A binder at this site on flavodoxin, from a bacterium of the Terrabacteria group, had to suit several kinds of surface at once: a loop of serines and glycines, exposed aromatic rings, and acidic side chains on nearby helices. An 81-residue minibinder was varied against this site. All structures and outcomes were computed predictions, and none was tested experimentally.

Target sequence: MAKVAIVYWSGSGNTEAMAQAVEEGAKAAGAETTLSFVSDTTASDVAAYDHIILGCPAMGNEELEEYEFEPFFEELLPQLKGKVVAIFGSYAWNQGDWIENWKKRFDEAGIKLAADPVKAYSYPDDDALEACKKLGETVAKA

Starting binder sequence: SKEREKRIYAEFLRKYKEIFRKYYPENKKIEKLNRKYRKMKATEEVEKKLKEFQGQLKKLSDELQKEVDALKAEELRKLAQ

The two are predicted to dock like this:
Amino acid sequence: MAKVAIVYWSGSGNTEAMAQAVEEGAKAAGAETTLSFVSDTTASDVAAYDHIILGCPAMGNEELEEYEFEPFFEELLPQLKGKVVAIFGSYAWNQGDWIENWKKRFDEAGIKLAADPVKAYSYPDDDALEACKKLGETVAKA
Amino acid sequence: SKEREKRIYAEFLRKYKEIFRKYYPENKKIEKLNRKYRKMKATEEVEKKLKEFQGQLKKLSDELQKEVDALKAEELRKLAQ
Repeated sequence: MAKVAIVYWSGSGNTEAMAQAVEEGAKAAGAETTLSFVSDTTASDVAAYDHIILGCPAMGNEELEEYEFEPFFEELLPQLKGKVVAIFGSYAWNQGDWIENWKKRFDEAGIKLAADPVKAYSYPDDDALEACKKLGETVAKA
Repeated sequence: SKEREKRIYAEFLRKYKEIFRKYYPENKKIEKLNRKYRKMKATEEVEKKLKEFQGQLKKLSDELQKEVDALKAEELRKLAQ
């Protein structure tokens, strides 16, 4: 039984709705899950998991959220080698390129994501929520 | 020119941040309540509250998006001049 850590930042509820769907998918696949807002956990605690799913919306000019999520991720990233990792998030006004920029940081660190990132424009529709459930399932079974 | 485009983008980003700050306190309040109730034992009342919070967050998200879309349209018009 996989233990899956799901950690997210959300400012408008969009990414939080995605995170809940990710957790639902992982649970349905038999995983024990922990769902945390980023300021309620630490990189050290999350790094203890072998299966980790991270969520953050596009902020500013295609960036991660600057004050809480970015510092957490900078500390976590070097600890993710050999782990099962996936990412997701929402965007509101830009092209949704932040998630590819985010994926490149994993690539540069030698970490291959367990699945293609899941992104949703604004509040996630049913298709986006289903993709989030599938993402959770994929990480739980990896 | 690049200087004009940079000024238009900087103004857009400033206005976007103002829109986000307008909604942020209420969004954070509802998100905290949602997280609190998510940890409670699942009862009919708890599930009803969770649906209420998610509906409120969706409504606020739709309102914020409407303002952002209007701002994007204004930026595009300025860039086309």

In the starting model, binder helix 1 ran from target W93 across the S10–G13 loop to target E16, F37 and D40. Helix 2 met target N14, A92, W93 and Y121–Y123. This design served as the current lead until a variant outranked it.

Trial 1 combined E31->D and V68->A, and likely lost heavily to the current lead on binding. Binder E31 had hydrogen-bonded to target S10 and the G13 backbone, while binder V68 only grazed target A92 and W93. The variant could not be placed reliably. Both side chains became shorter and may have lost their reach, but their effects could not be separated.

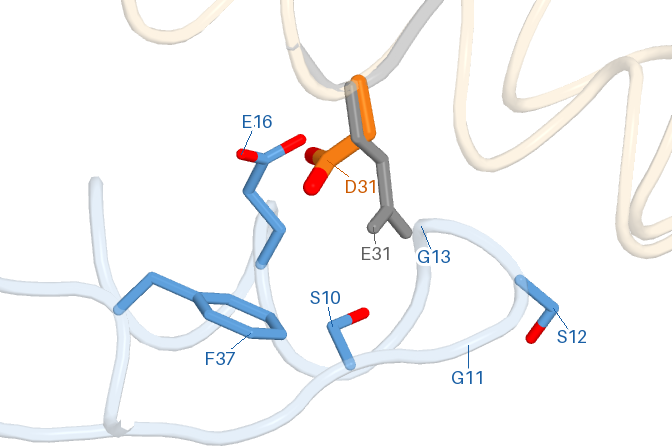
E31->D is overlaid on the earlier pose near target S10–G13 and E16, with the old side chain gray, the new one orange and target residues blue. Each close-up shows one of several predicted models, with close polar atoms joined by dashes; only those that persist from model to model count as bonds in the text.

Trial 2 tried N27->Q, and predicted binding dropped. Binder N27 had rested against target S12, and the variant had no dependable pose. Glutamine keeps the amide but adds a methylene, suggesting limited room beside the loop.

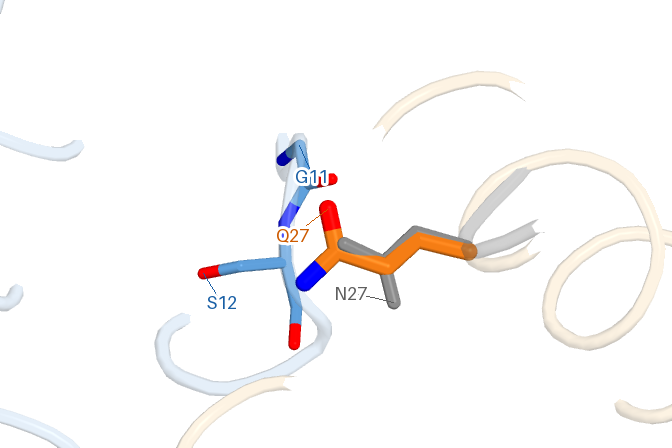
N27->Q is overlaid on the earlier pose beside target G11 and S12.

With E31->N and R35->W in trial 3, predicted affinity fell sharply. Binder E31 had bonded to the target loop, and binder R35 had lain against target F37 while forming a salt bridge with D40. Tryptophan cannot make that bridge, but with paired edits and no reliable pose, the cause remained open.

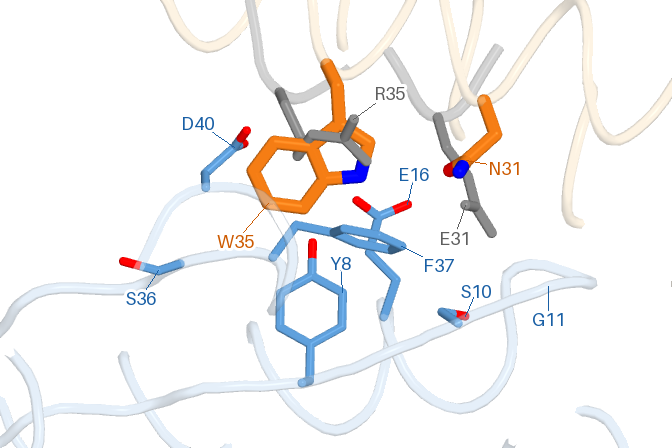
E31->N and R35->W are shown with target S10, E16, F37 and D40.

Against the current lead, F20->M in trial 4 likely tied on binding and was not kept. Binder F20 had contacted target G11 and M59, whereas methionine found no consistent partner. Binder K28 also lost its hydrogen bond to the target S10 backbone, and binder R38 its links to target Y8 and E16. These losses did not explain the tie.

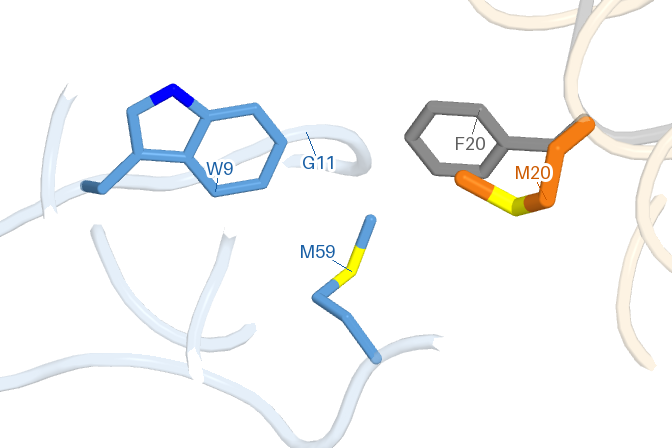
F20->M is shown with target W9, G11 and M59.

Trial 5 tried S61->N, and binding dropped according to the model. Binder S61 had hydrogen-bonded to target N14 and sat against Y123. No trustworthy pose emerged for the variant, whose larger amide may have fitted poorly between these residues.

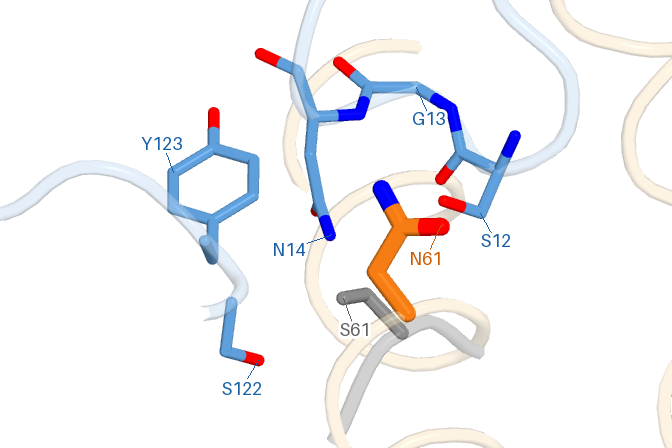
S61->N is overlaid on the earlier pose near target S12, N14 and Y123.

With N27->H in trial 6, computed affinity fell. A ring replaced the small amide that had touched target S12, and the binder's placement became uncertain. As with glutamine, the result was consistent with a position intolerant of added bulk.

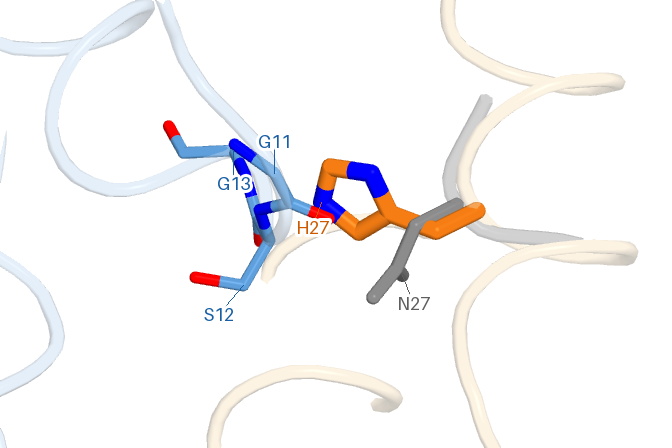
N27->H is overlaid on the earlier pose beside target G11, S12 and G13.

Trial 7 paired R35->E with R38->E and likely lost on binding by a wide margin. These binder arginines had formed salt bridges with target D40 and E16, respectively, and R38 had also hydrogen-bonded to target Y8. The variant had no reliable pose. Reversing both charges plausibly turned attraction into repulsion, although neither edit was tested alone.

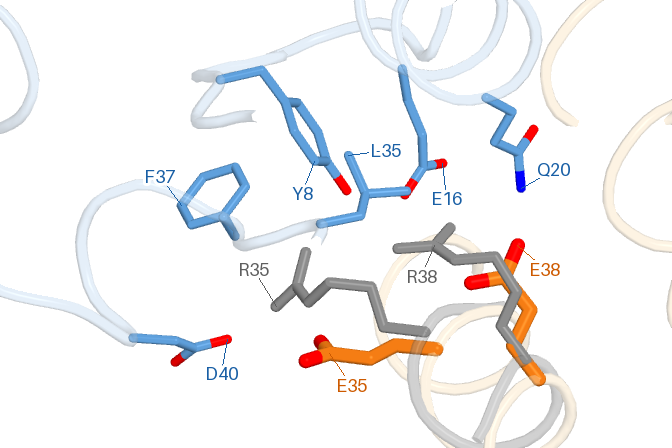
R35->E and R38->E are overlaid on the earlier pose near target Y8, E16, F37 and D40.

Trial 8 tried Y16->V, and modelled binding held steady. Valine preserved the tyrosine's contact with target W93. Elsewhere, binder L13 reached target G60 and binder F20 reached target S12 and W93, while binder Y9 left W93 and binder K28 and E31 lost hydrogen bonds to the target backbone. These shifts may have offset one another, and the edit was not retained.

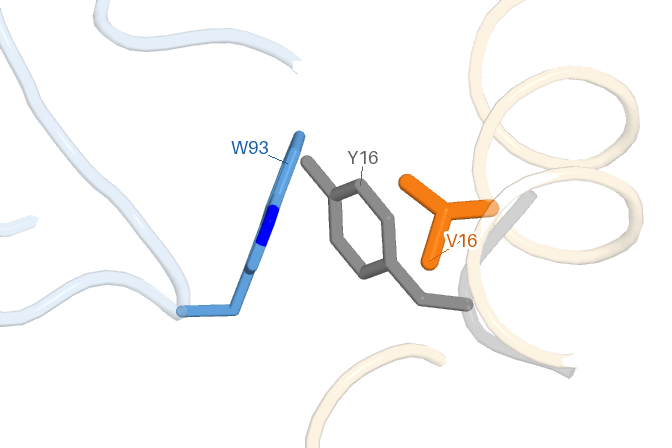
Y16->V is shown beside target W93.

With V68->I in trial 9, predicted affinity rose. Valine had scarcely reached target A92 and W93, whereas isoleucine packed against both. Its extra carbon probably filled a small nonpolar gap. The edit was carried forward in the current lead.

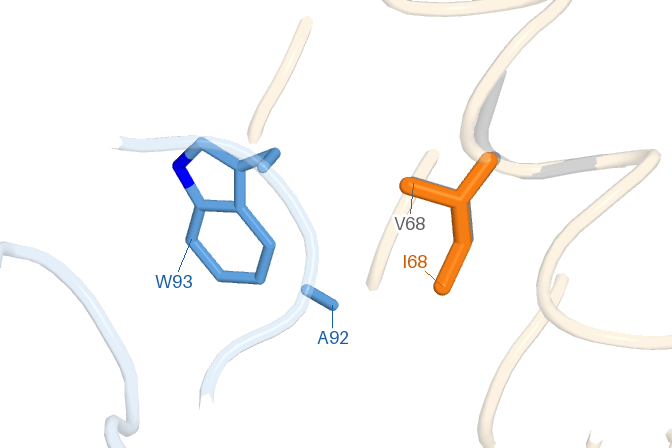
V68->I is shown with target A92 and W93.

Against this lead, K58->G in trial 10 likely lost heavily on binding. Binder K58 had lain along target Y123, and the variant could not be positioned with confidence. Glycine offers no side chain to cover the ring and may also have loosened helix 2.

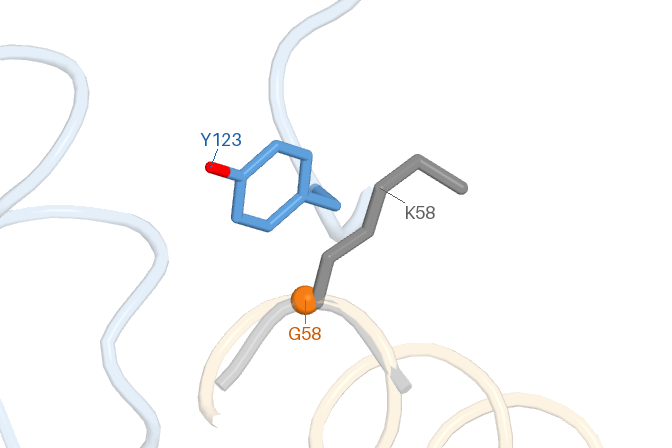
K58->G is overlaid on the earlier pose beside target Y123.

Trial 11 tried E31->M, and predicted binding rose greatly. Binder E31 had hydrogen-bonded to target S10 and the G13 backbone, but had held its negative charge close to target E16. Methionine gave up those bonds and kept the packing against target S10, G11 and G13, while binder R35 regained its salt bridge with target D40. Relieving the repulsion while still covering the loop apparently outweighed the lost bonds. M31 joined I68 in the current lead.

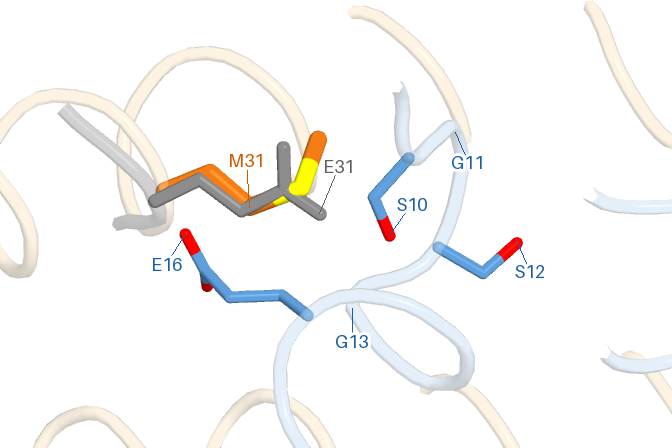
E31->M is shown with target S10–G13 and E16.

With S61->T in trial 12, expected affinity fell steeply. Threonine hydrogen-bonded to the target S12 backbone, replacing serine's bond to target N14 and its contact with Y123. Binder M31 also gained contact with target E16. Together with the asparagine result, this suggested that even slightly larger side chains disturbed the fit at binder position 61.

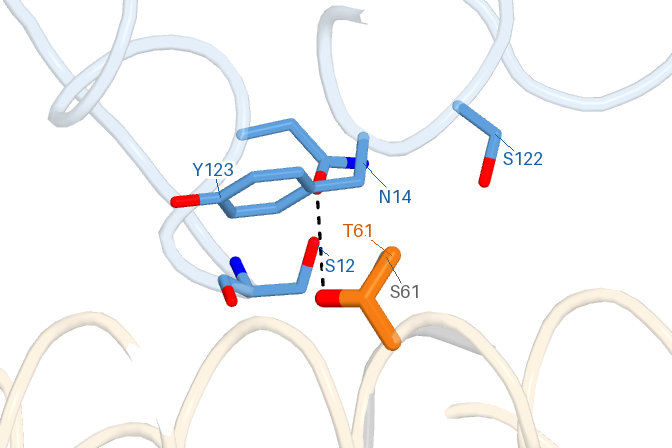
S61->T is shown with target S12, N14, S122 and Y123.

Trial 13 combined R35->P and K58->A, and likely lost to the current lead by a large margin on binding. Binder R35 had engaged target F37 and D40, and binder K58 had covered target Y123. No dependable pose remained. Proline can disrupt a helix and alanine has little reach, so either edit or both could have been responsible.

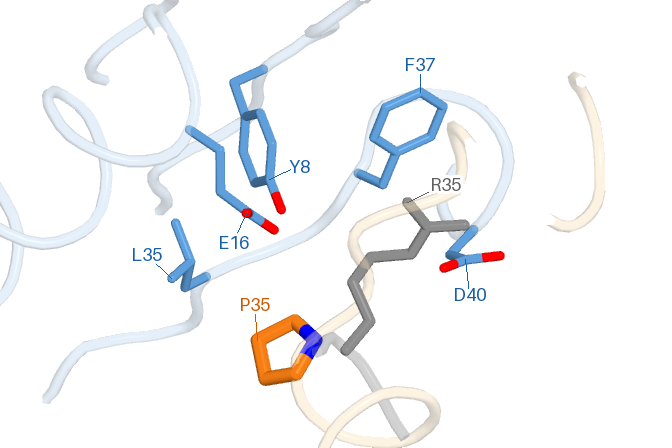
R35->P is shown with target Y8, E16, L35, F37 and D40.

Trial 14 tried Y16->L, and computed binding dropped. Leucine still touched target W93, as tyrosine had, while binder F20 shifted from target G11 to W93 and binder M31 reached target E16. Valine had been tolerated here in an earlier lead, and the contacts did not clearly explain the difference.

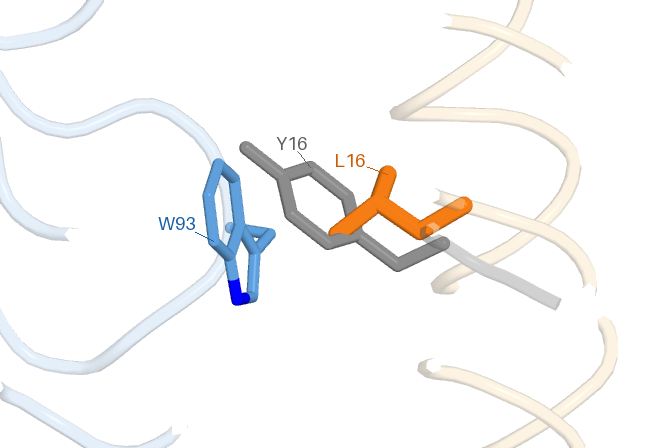
Y16->L is shown beside target W93.

With Y9->L and L64->E in trial 15, predicted affinity rose. Binder Y9 had by then been packing against and hydrogen-bonding to target N61, which leucine only brushed. Binder E64 formed a hydrogen bond with target S12, which L64 had hardly reached. Binder F20, R38 and K72 gained contacts with target W9, Q20 and W93, respectively, while binder F20, S61 and I68 lost those with target G11, Y123 and W93. The new bond to S12 may have helped, but neither edit was isolated. Both entered the current lead.

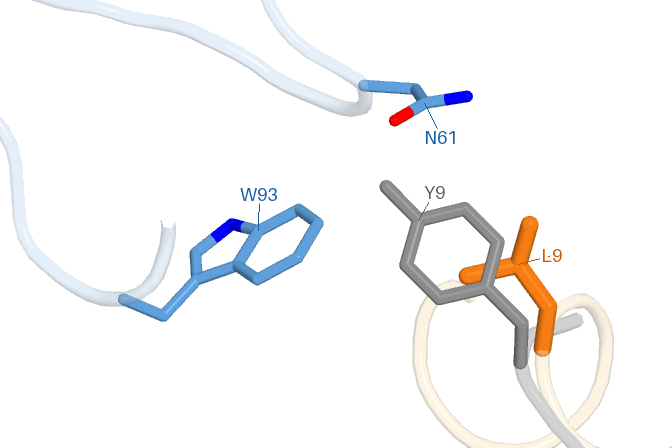
Y9->L is shown with target N61 and W93.

Against the current lead, M31->E in trial 16 likely lost heavily on binding. Methionine had packed against target S10, G11, G13 and E16. Glutamate restored the hydrogen bonds to S10 and G13, along with the like charge beside E16, and binder R38 lost its contacts with target Y8 and L35. Added packing by binder F20, R38 and S61 evidently did not compensate. The reversal supported the inference that an acid here cost more than its hydrogen bonds returned, and M31 was kept.

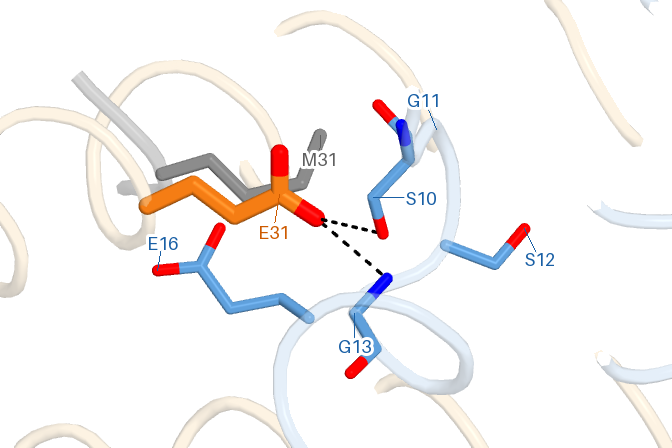
M31->E is shown with target S10–G13 and E16.

The best design overall was that of trial 15, carrying Y9->L, E31->M, L64->E and V68->I. It ranked far above the start in predicted binding, and its interface was modelled with confidence.

Final binder sequence: SKEREKRILAEFLRKYKEIFRKYYPENKKIMKLNRKYRKMKATEEVEKKLKEFQGQLKKLSDEEQKEIDALKAEELRKLAQ

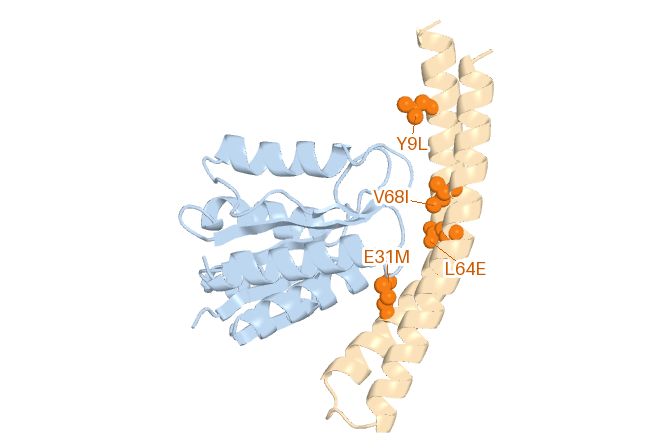
The final complex is shown with the target pale blue, the binder pale orange and the side chains that differ from the start as orange spheres.

Overall, the predictions favored an uncharged, flexible methionine at binder position 31, covering the target S10–G13 loop beside E16. They favored arginines at binder positions 35 and 38 to pair with target D40 and E16, although these were varied only in combinations. Small polar residues suited binder positions 27 and 61, with asparagine against target S12 and serine bonded to target N14. The long chain of binder K58 suited target Y123, and isoleucine outranked valine at binder position 68 beside target A92.

In the best model, binder F12, L13, Y16 and K72 surrounded target W93, and binder F20 and Y24 covered target W9. Binder E64, Q65 and D69 supplied hydrogen bonds to target S12, A92, Y121 and S122. A ring was not essential at binder position 16 or 20 in the starting design, though leucine at 16 was later disfavored. The predictions argued against an acid at binder position 31, acids at 35 and 38 together, larger side chains at 27 or 61, and glycine at 58.